# Mutating a minibinder against ureidoglycolate hydrolase

The target is ureidoglycolate hydrolase from Acidobacteriota, possibly a single domain of it.

Target sequence: MNVVRLKVQPMTRESFAPFGVLIDSRGSVEIDLGEGRPSLTGATSEWRPLRFDFMARHKRTMQVFSPLASSASIIAVAPPNDADAPEVEKILAFLVDGRLPYAYHKGTWHTPPFPVKEWSSYLVVDRAGTLDDDWELVDLKATHQKVFEIEL

Starting binder: MVIKKIMKMYAKNMERLSKEIKDVIDSDDGSDLDKIIELLEELVENDEDRKESIKQFKKNPNYFYS

Backbone model:
Amino acid sequence: MNVVRLKVQPMTRESFAPFGVLIDSRGSVEIDLGEGRPSLTGATSEWRPLRFDFMARHKRTMQVFSPLASSASIIAVAPPNDADAPEVEKILAFLVDGRLPYAYHKGTWHTPPFPVKEWSSYLVVDRAGTLDDDWELVDLKATHQKVFEIEL
Amino acid sequence: MVIKKIMKMYAKNMERLSKEIKDVIDSDDGSDLDKIIELLEELVENDEDRKESIKQFKKNPNYFYS
């Protein structure tokens, strides 16, 4: 079992572009939710070790994460691809500072947010029912014999 | 449901690791003690991750929302 270490990096519009859109004060972002009704979901993650061995994607909807209460988090992501697993060499970790929303492209591989402190809260906008009918989970321990640790 | 898919992942891993351990043990040369230990450690980690996921889901059903 190989441990891959990811150094966390700042999220900018430019650095995040392969994975999605950082929604900053420079205009509006059109969000393609595909066919269906939009859904707005509140979620809170409790702190956990900066370690993961699975990722998920949604191919039919973009997905917006809007931090609440200025709560900071860390995410791991890989670009969309036509394979059934992420390109492990392209997995990056980003600091979400809790001030700006971000949106994943359709198909971006990702983890749930990792709170920096005890918890992070966020509002998610996606197509209703996405986690039932458009949620692909890949176990990287099983497919690639890799576990990922994120370093601050 | 997200929790069902995650529990299925852990169950598949338990099944796979148990089979790999059995296959190594059934080997005639018995040369793979280090491999058996490695596989047993993975089995323990998988079960601990499963338990932690259940604990977090009970606290917050949206824990895995992403």

All structures and binding outcomes here are computed predictions, not measured results.

## Asn60 to Leu, Tyr65 to Gln

The starting binder is the first parent sequence. Its Asn60 hydrogen-bonds to the backbone of target Thr44, while its Tyr65 bonds to target Thr41 and Asp126 and lies against Val124 and Leu131. The calculation disfavors this candidate and cannot place it reliably. Leucine's side chain cannot hydrogen-bond and glutamine offers less nonpolar surface than tyrosine, so either mutation could be responsible.

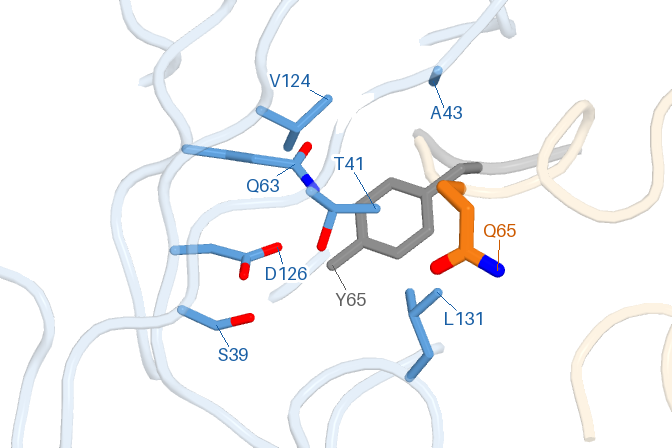
Binder Tyr65 to Gln (old side chain gray, new orange), with target Thr41, Val124, Asp126 and Leu131 in blue. Throughout, dashed lines are the polar contacts of just the one model drawn; the discussion ignores those that don't recur across predictions.

## Val2 to Leu, Lys5 to Leu

In the binder's first helix, Val2 touches target Leu131 and Trp135, and Lys5 rests on that tryptophan and bonds to its backbone. The predicted effect is negative, and the binding position is uncertain. Losing the lysine's hydrogen bond may outweigh the added hydrophobicity.

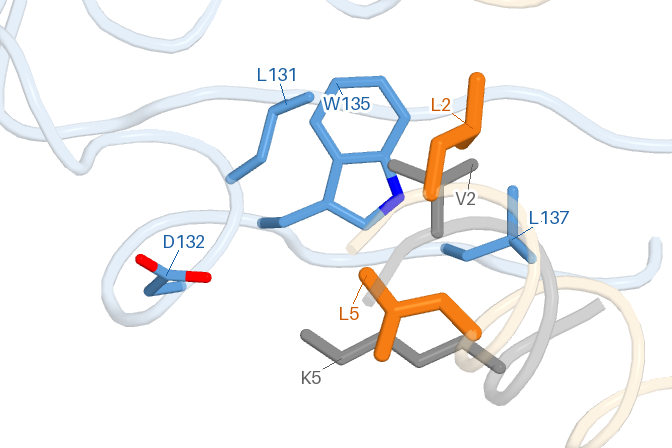
Binder Val2 to Leu and Lys5 to Leu, with target Leu131 and Trp135.

## Phe64 to Arg, Tyr65 to Arg

In the binder's C-terminal loop, Phe64 touches target Phe54, and Tyr65 covers the target's Val124 patch. The candidate comes out behind in the prediction. No dependable complex emerges, perhaps because two charged groups are costly to bury where aromatic rings sat.

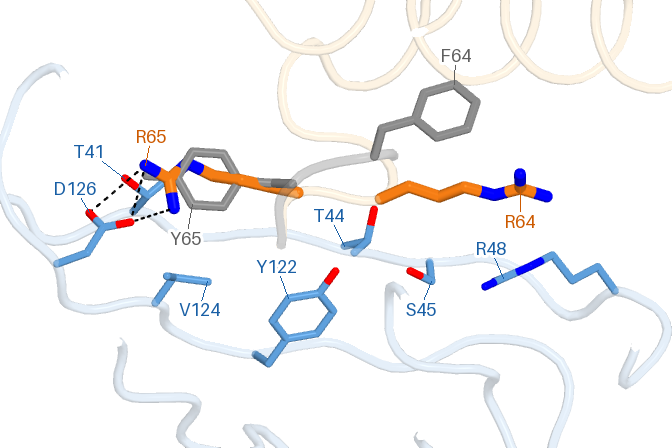
Binder Phe64 to Arg and Tyr65 to Arg, with target Thr41, Arg48 and Asp126.

## Asn62 to Asp, Tyr65 to Leu

Binder Asn62 bonds to the backbone of target Gly42 and touches Ala43, while binder Tyr65 bonds to target Thr41 and Asp126. The prediction is essentially unchanged, and the parent sequence stays. Asp62 has no stable partner, and Leu65 only grazes target Leu131 and Trp135. New links may compensate: binder Tyr10 to target Asp53, and binder Glu45 to target Arg51.

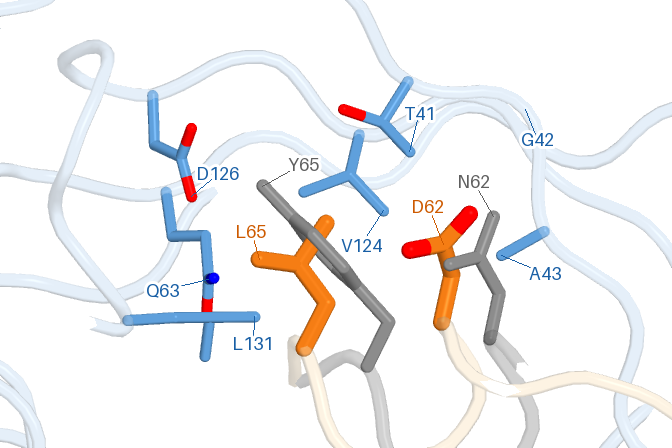
Binder Asn62 to Asp and Tyr65 to Leu, with target Gly42, Ala43 and Leu131.

## Tyr65 to Lys, Ser66 to Leu

Binder Tyr65 sits on target Thr41, Val124 and Leu131. The terminal Ser66 touches target Pro112 and bonds through its backbone to target His58 and Trp135. The calculation strongly favors this candidate, which becomes the parent sequence.

Lys65 keeps the tyrosine's packing partners, forms a salt bridge with target Asp126 and bonds through its backbone to target Gln63. Leu66 settles among target Ala43, Thr44, Ser45, Phe65, Pro112, Pro113 and Tyr122. Pairing the charge and filling this largely nonpolar pocket plausibly both help, though their shares cannot be separated.

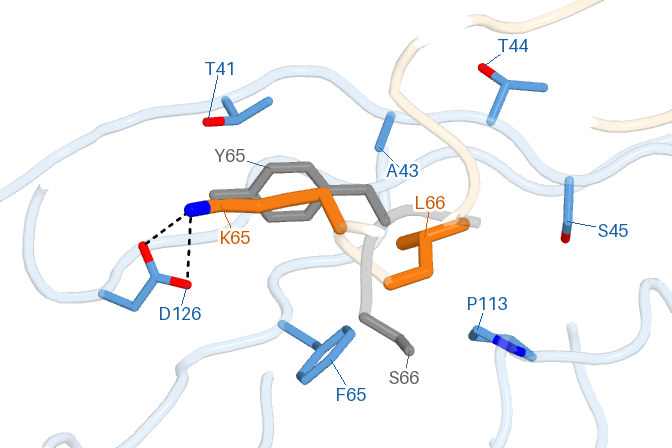
Binder Tyr65 to Lys and Ser66 to Leu, with target Thr41, Phe65, Pro113 and Asp126.

## Lys5 to Phe, Met9 to Glu

Binder Lys5 bonds to the backbone of target Trp135, and Met9, a helical turn along, lies against target Phe54, Leu137 and Asp139. The predicted effect is strongly negative. Phe5 touches target Trp135 and Leu137 without the hydrogen bond, and Glu9 keeps only target Phe54. A carboxylate probably suits this greasy, acid-edged patch poorly.

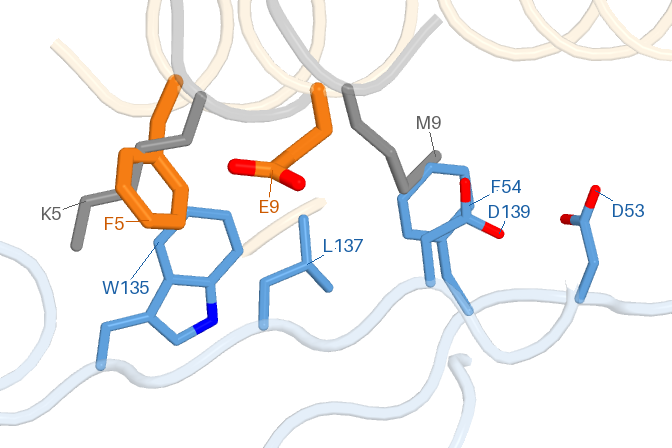
Binder Lys5 to Phe and Met9 to Glu, with target Phe54, Trp135 and Asp139.

## Val2 to Ser, Asn62 to Ser

Binder Val2 touches target Leu131 and Trp135, and binder Asn62 contacts target Thr41, Gly42 and Ala43. The candidate comes out about level in the prediction and is not kept. Ser2 still reaches target Trp135 and Ser62 target Ala43, so the lost contacts may be minor or offset by new packing elsewhere.

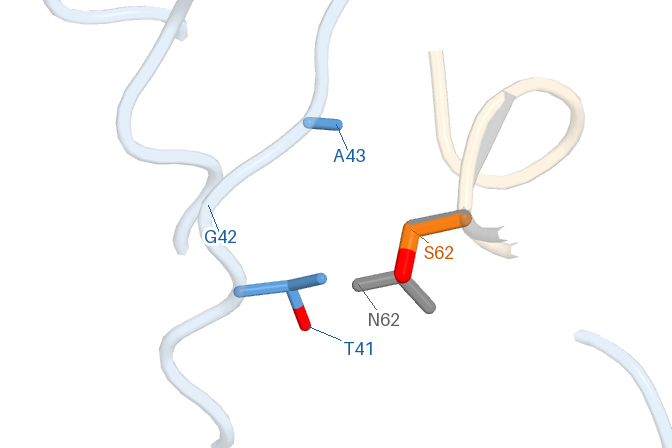
Binder Asn62 to Ser, with target Thr41, Gly42 and Ala43.

## Met9 to His, Leu66 to Asp

Binder Met9 covers target Phe54 and Leu137, and Leu66 fills the pocket at target Phe65. This candidate falls far behind in the prediction. His9 bonds to target Asp53 and Asp139, and Asp66 shifts to bond with target His58, His110 and Trp135. These polar contacts apparently cannot replace hydrophobic burial.

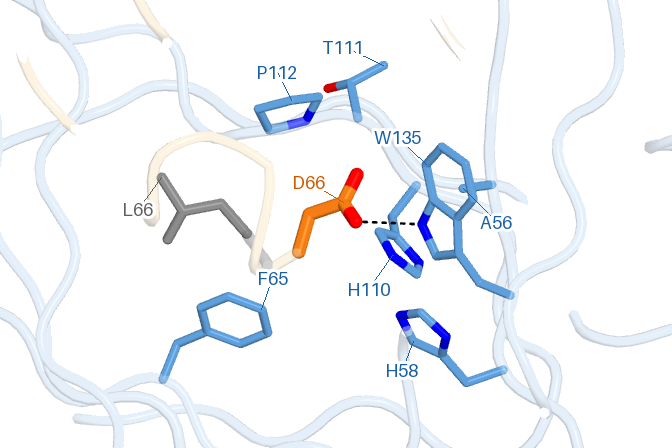
Binder Leu66 to Asp, with target His58, His110, Pro112 and Trp135.

## Val2 to Ile, Met9 to Phe

Both mutations enlarge nonpolar binder residues: Val2 on target Leu131 and Trp135, and Met9 on the target's Phe54 patch. The calculation disfavors the pair. Both positions keep their partners and Phe9 adds target Val138, but binder Ile6 loses target Phe54 and Leu137. The extra bulk may nudge the helix out of place.

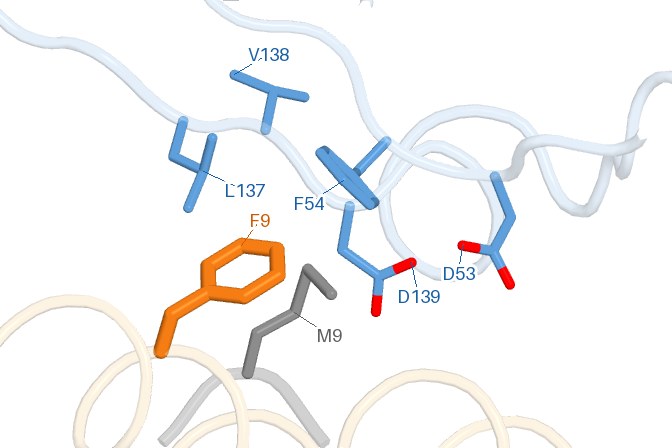
Binder Met9 to Phe, with target Phe54, Leu137 and Val138.

## Asp49 to Glu, Leu66 to Val

Asp49, in the binder's second helix, forms salt bridges with target Arg51 and Lys141, while Leu66 spans the pocket. The predicted effect is negative. Glu49 loses the Lys141 bridge, and Val66 keeps target Phe65, Pro112 and Pro113 but misses Ala43 through Ser45 and Tyr122. Valine seems too short, although the lost bridge may also count.

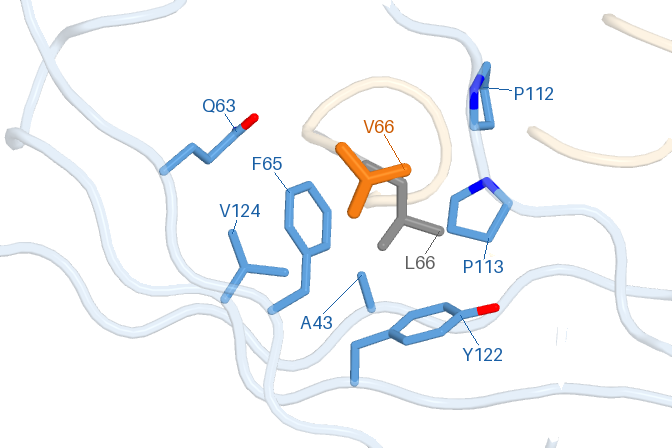
Binder Leu66 to Val, with target Ala43, Phe65, Pro112 and Tyr122.

## Lys5 to Ile, Met9 to Trp

Binder Lys5 holds the backbone of target Trp135, and binder Met9 lies on target Phe54 and Leu137. The calculation strongly disfavors this candidate and finds no convincing way to dock it. Isoleucine gives up the hydrogen bond, and tryptophan may crowd the patch.

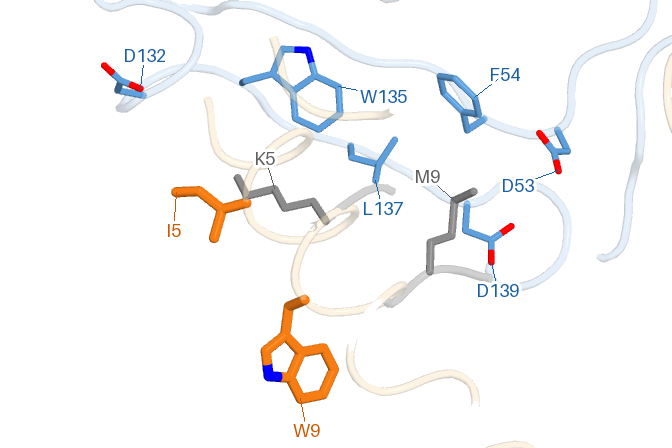
Binder Lys5 to Ile and Met9 to Trp, overlaid on the parent's pose, with target Phe54, Trp135 and Leu137.

## Ile6 to Ala, Gln56 to Arg

Binder Ile6 touches target Phe54, Trp135 and Leu137, and Gln56, in the second helix, bonds to the backbone of target Glu46. The candidate comes out far behind in the prediction. Ala6 makes no lasting contact, and Arg56 lies against target Arg48. Lost packing and charge repulsion are both plausible causes.

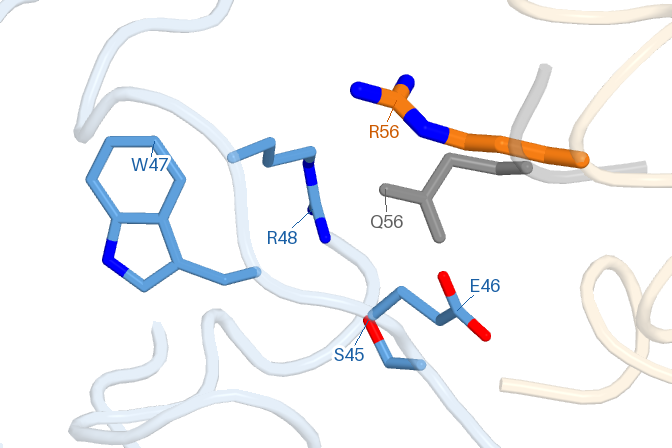
Binder Gln56 to Arg, with target Glu46 and Arg48.

## Asn13 to Lys, Leu66 to Tyr

Asn13, in the binder's first helix, bonds to target Asp139, and Leu66 occupies the pocket. The predicted effect is large and negative. Lys13 gains a salt bridge with target Asp53, but Tyr66 moves toward target Ala56, His110 and Trp135, keeping only Pro112 of the pocket. The ring may be too large for leucine's place.

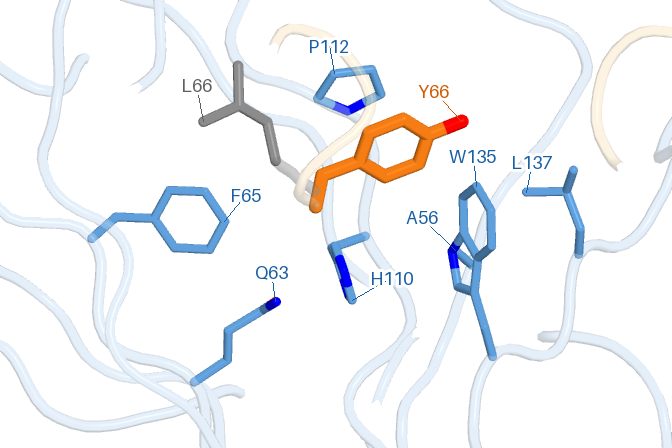
Binder Leu66 to Tyr, with target Ala56, His110, Pro112 and Trp135.

## Lys5 to Arg, Tyr10 to Arg

Binder Lys5 bonds to target Trp135, and Tyr10, on the same helix, rests against and bonds to target Asp53. The calculation heavily disfavors the pair. Arginine might be expected to suit Asp53, but without a trustworthy structure the contacts cannot explain the result.

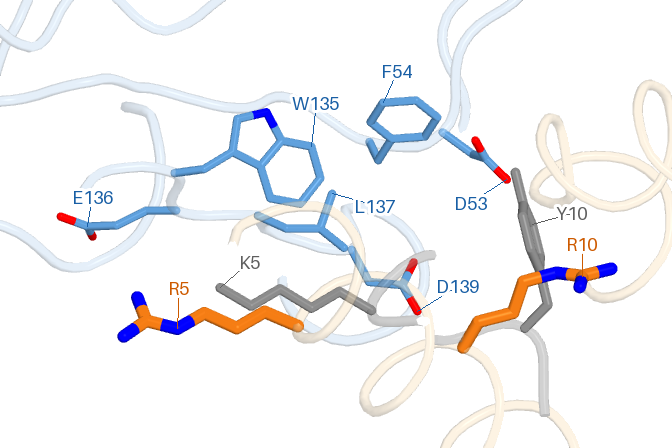
Binder Lys5 to Arg and Tyr10 to Arg, overlaid on the parent's pose, with target Asp53 and Trp135.

## Asn60 to Leu, Lys65 to Ile

Binder Asn60 now touches target Thr44 and bonds to Glu46, while binder Lys65 pairs with target Asp126. The candidate lands far behind in the prediction, with its placement unresolved. Neither new side chain can form those polar links, which is a likely cost.

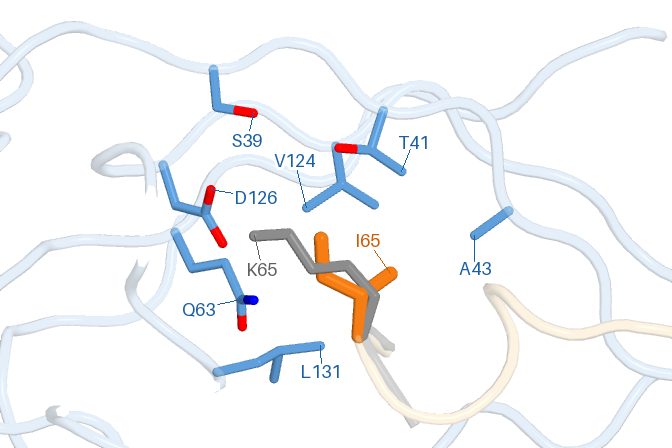
Binder Lys65 to Ile, with target Thr41, Val124 and Asp126.

## Glu42 to Tyr, Leu66 to Val

Glu42, in the binder's second helix, bonds to the backbone of target Met1, and Leu66 reaches across the pocket to target Tyr122. The predicted effect is sharply negative, with no clear bound arrangement. Valine may again underfill the pocket, though the steeper drop suggests that the accompanying mutation matters too.

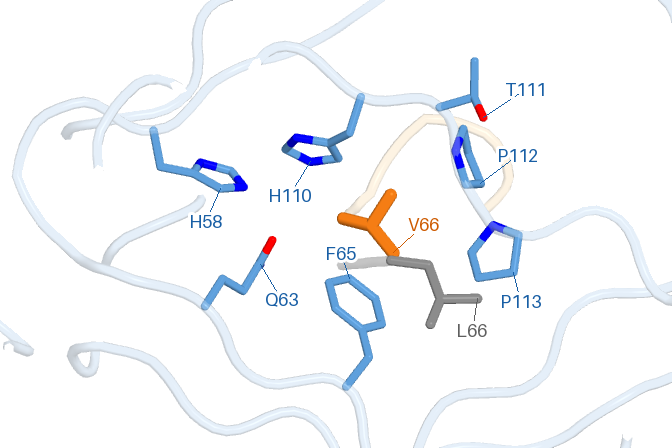
Binder Leu66 to Val, with target Phe65, Pro112 and Pro113.

## Ser53 to Asn, Phe64 to Leu

Ser53, in the binder's second helix, only brushes target Phe54, and binder Phe64 now just skims target Phe54, Leu131 and Trp135. The candidate comes out ahead in the prediction and becomes the parent sequence. Asn53 and Leu64 make the same faint contacts, which leaves the gain unexplained.

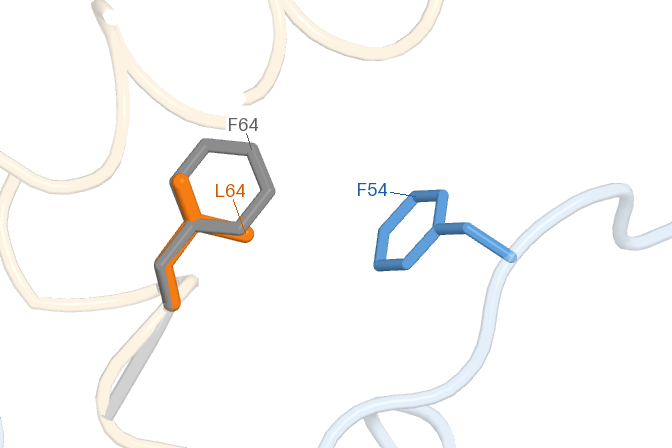
Binder Phe64 to Leu, with target Phe54.

## What this target wants from a binder

The best design carries Ser53 to Asn, Phe64 to Leu, Tyr65 to Lys and Ser66 to Leu. It comes out far ahead of the start in the prediction, with a confidently modelled interface.

Final binder: MVIKKIMKMYAKNMERLSKEIKDVIDSDDGSDLDKIIELLEELVENDEDRKENIKQFKKNPNYLKL

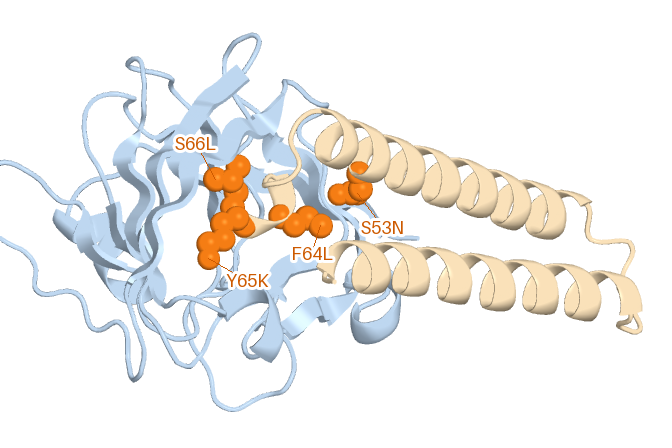
The final complex, with the target pale blue, the binder pale orange and the mutated side chains as orange spheres.

Because mutations come in pairs, preferences at single positions are inferences. In the binder's tail, the predictions favor leucine at 66 for the pocket around target Phe65, and lysine at 65 to cross target Val124 and pair with Asp126. Binder Asn53 and Leu64 are favored together.

On the first helix, they favor medium-sized hydrophobic residues, Ile6 and Met9, against target Phe54 and Leu137. Around these, binder Lys5, Tyr10 and Asn13 hydrogen-bond to target Trp135, Asp53 and Asp139, respectively. Further polar support comes from binder Asp49, facing target Arg51 and Lys141, and binder Gln56 and Asn60, facing target Glu46. Binder positions 2 and 62 appear to tolerate serine.

The predictions argue against charged or aromatic residues at binder positions 9 and 66, smaller ones at 6 and 66, a positive charge beside target Arg48, and trading the polar links at binder positions 5, 60 and 65 for purely hydrophobic side chains.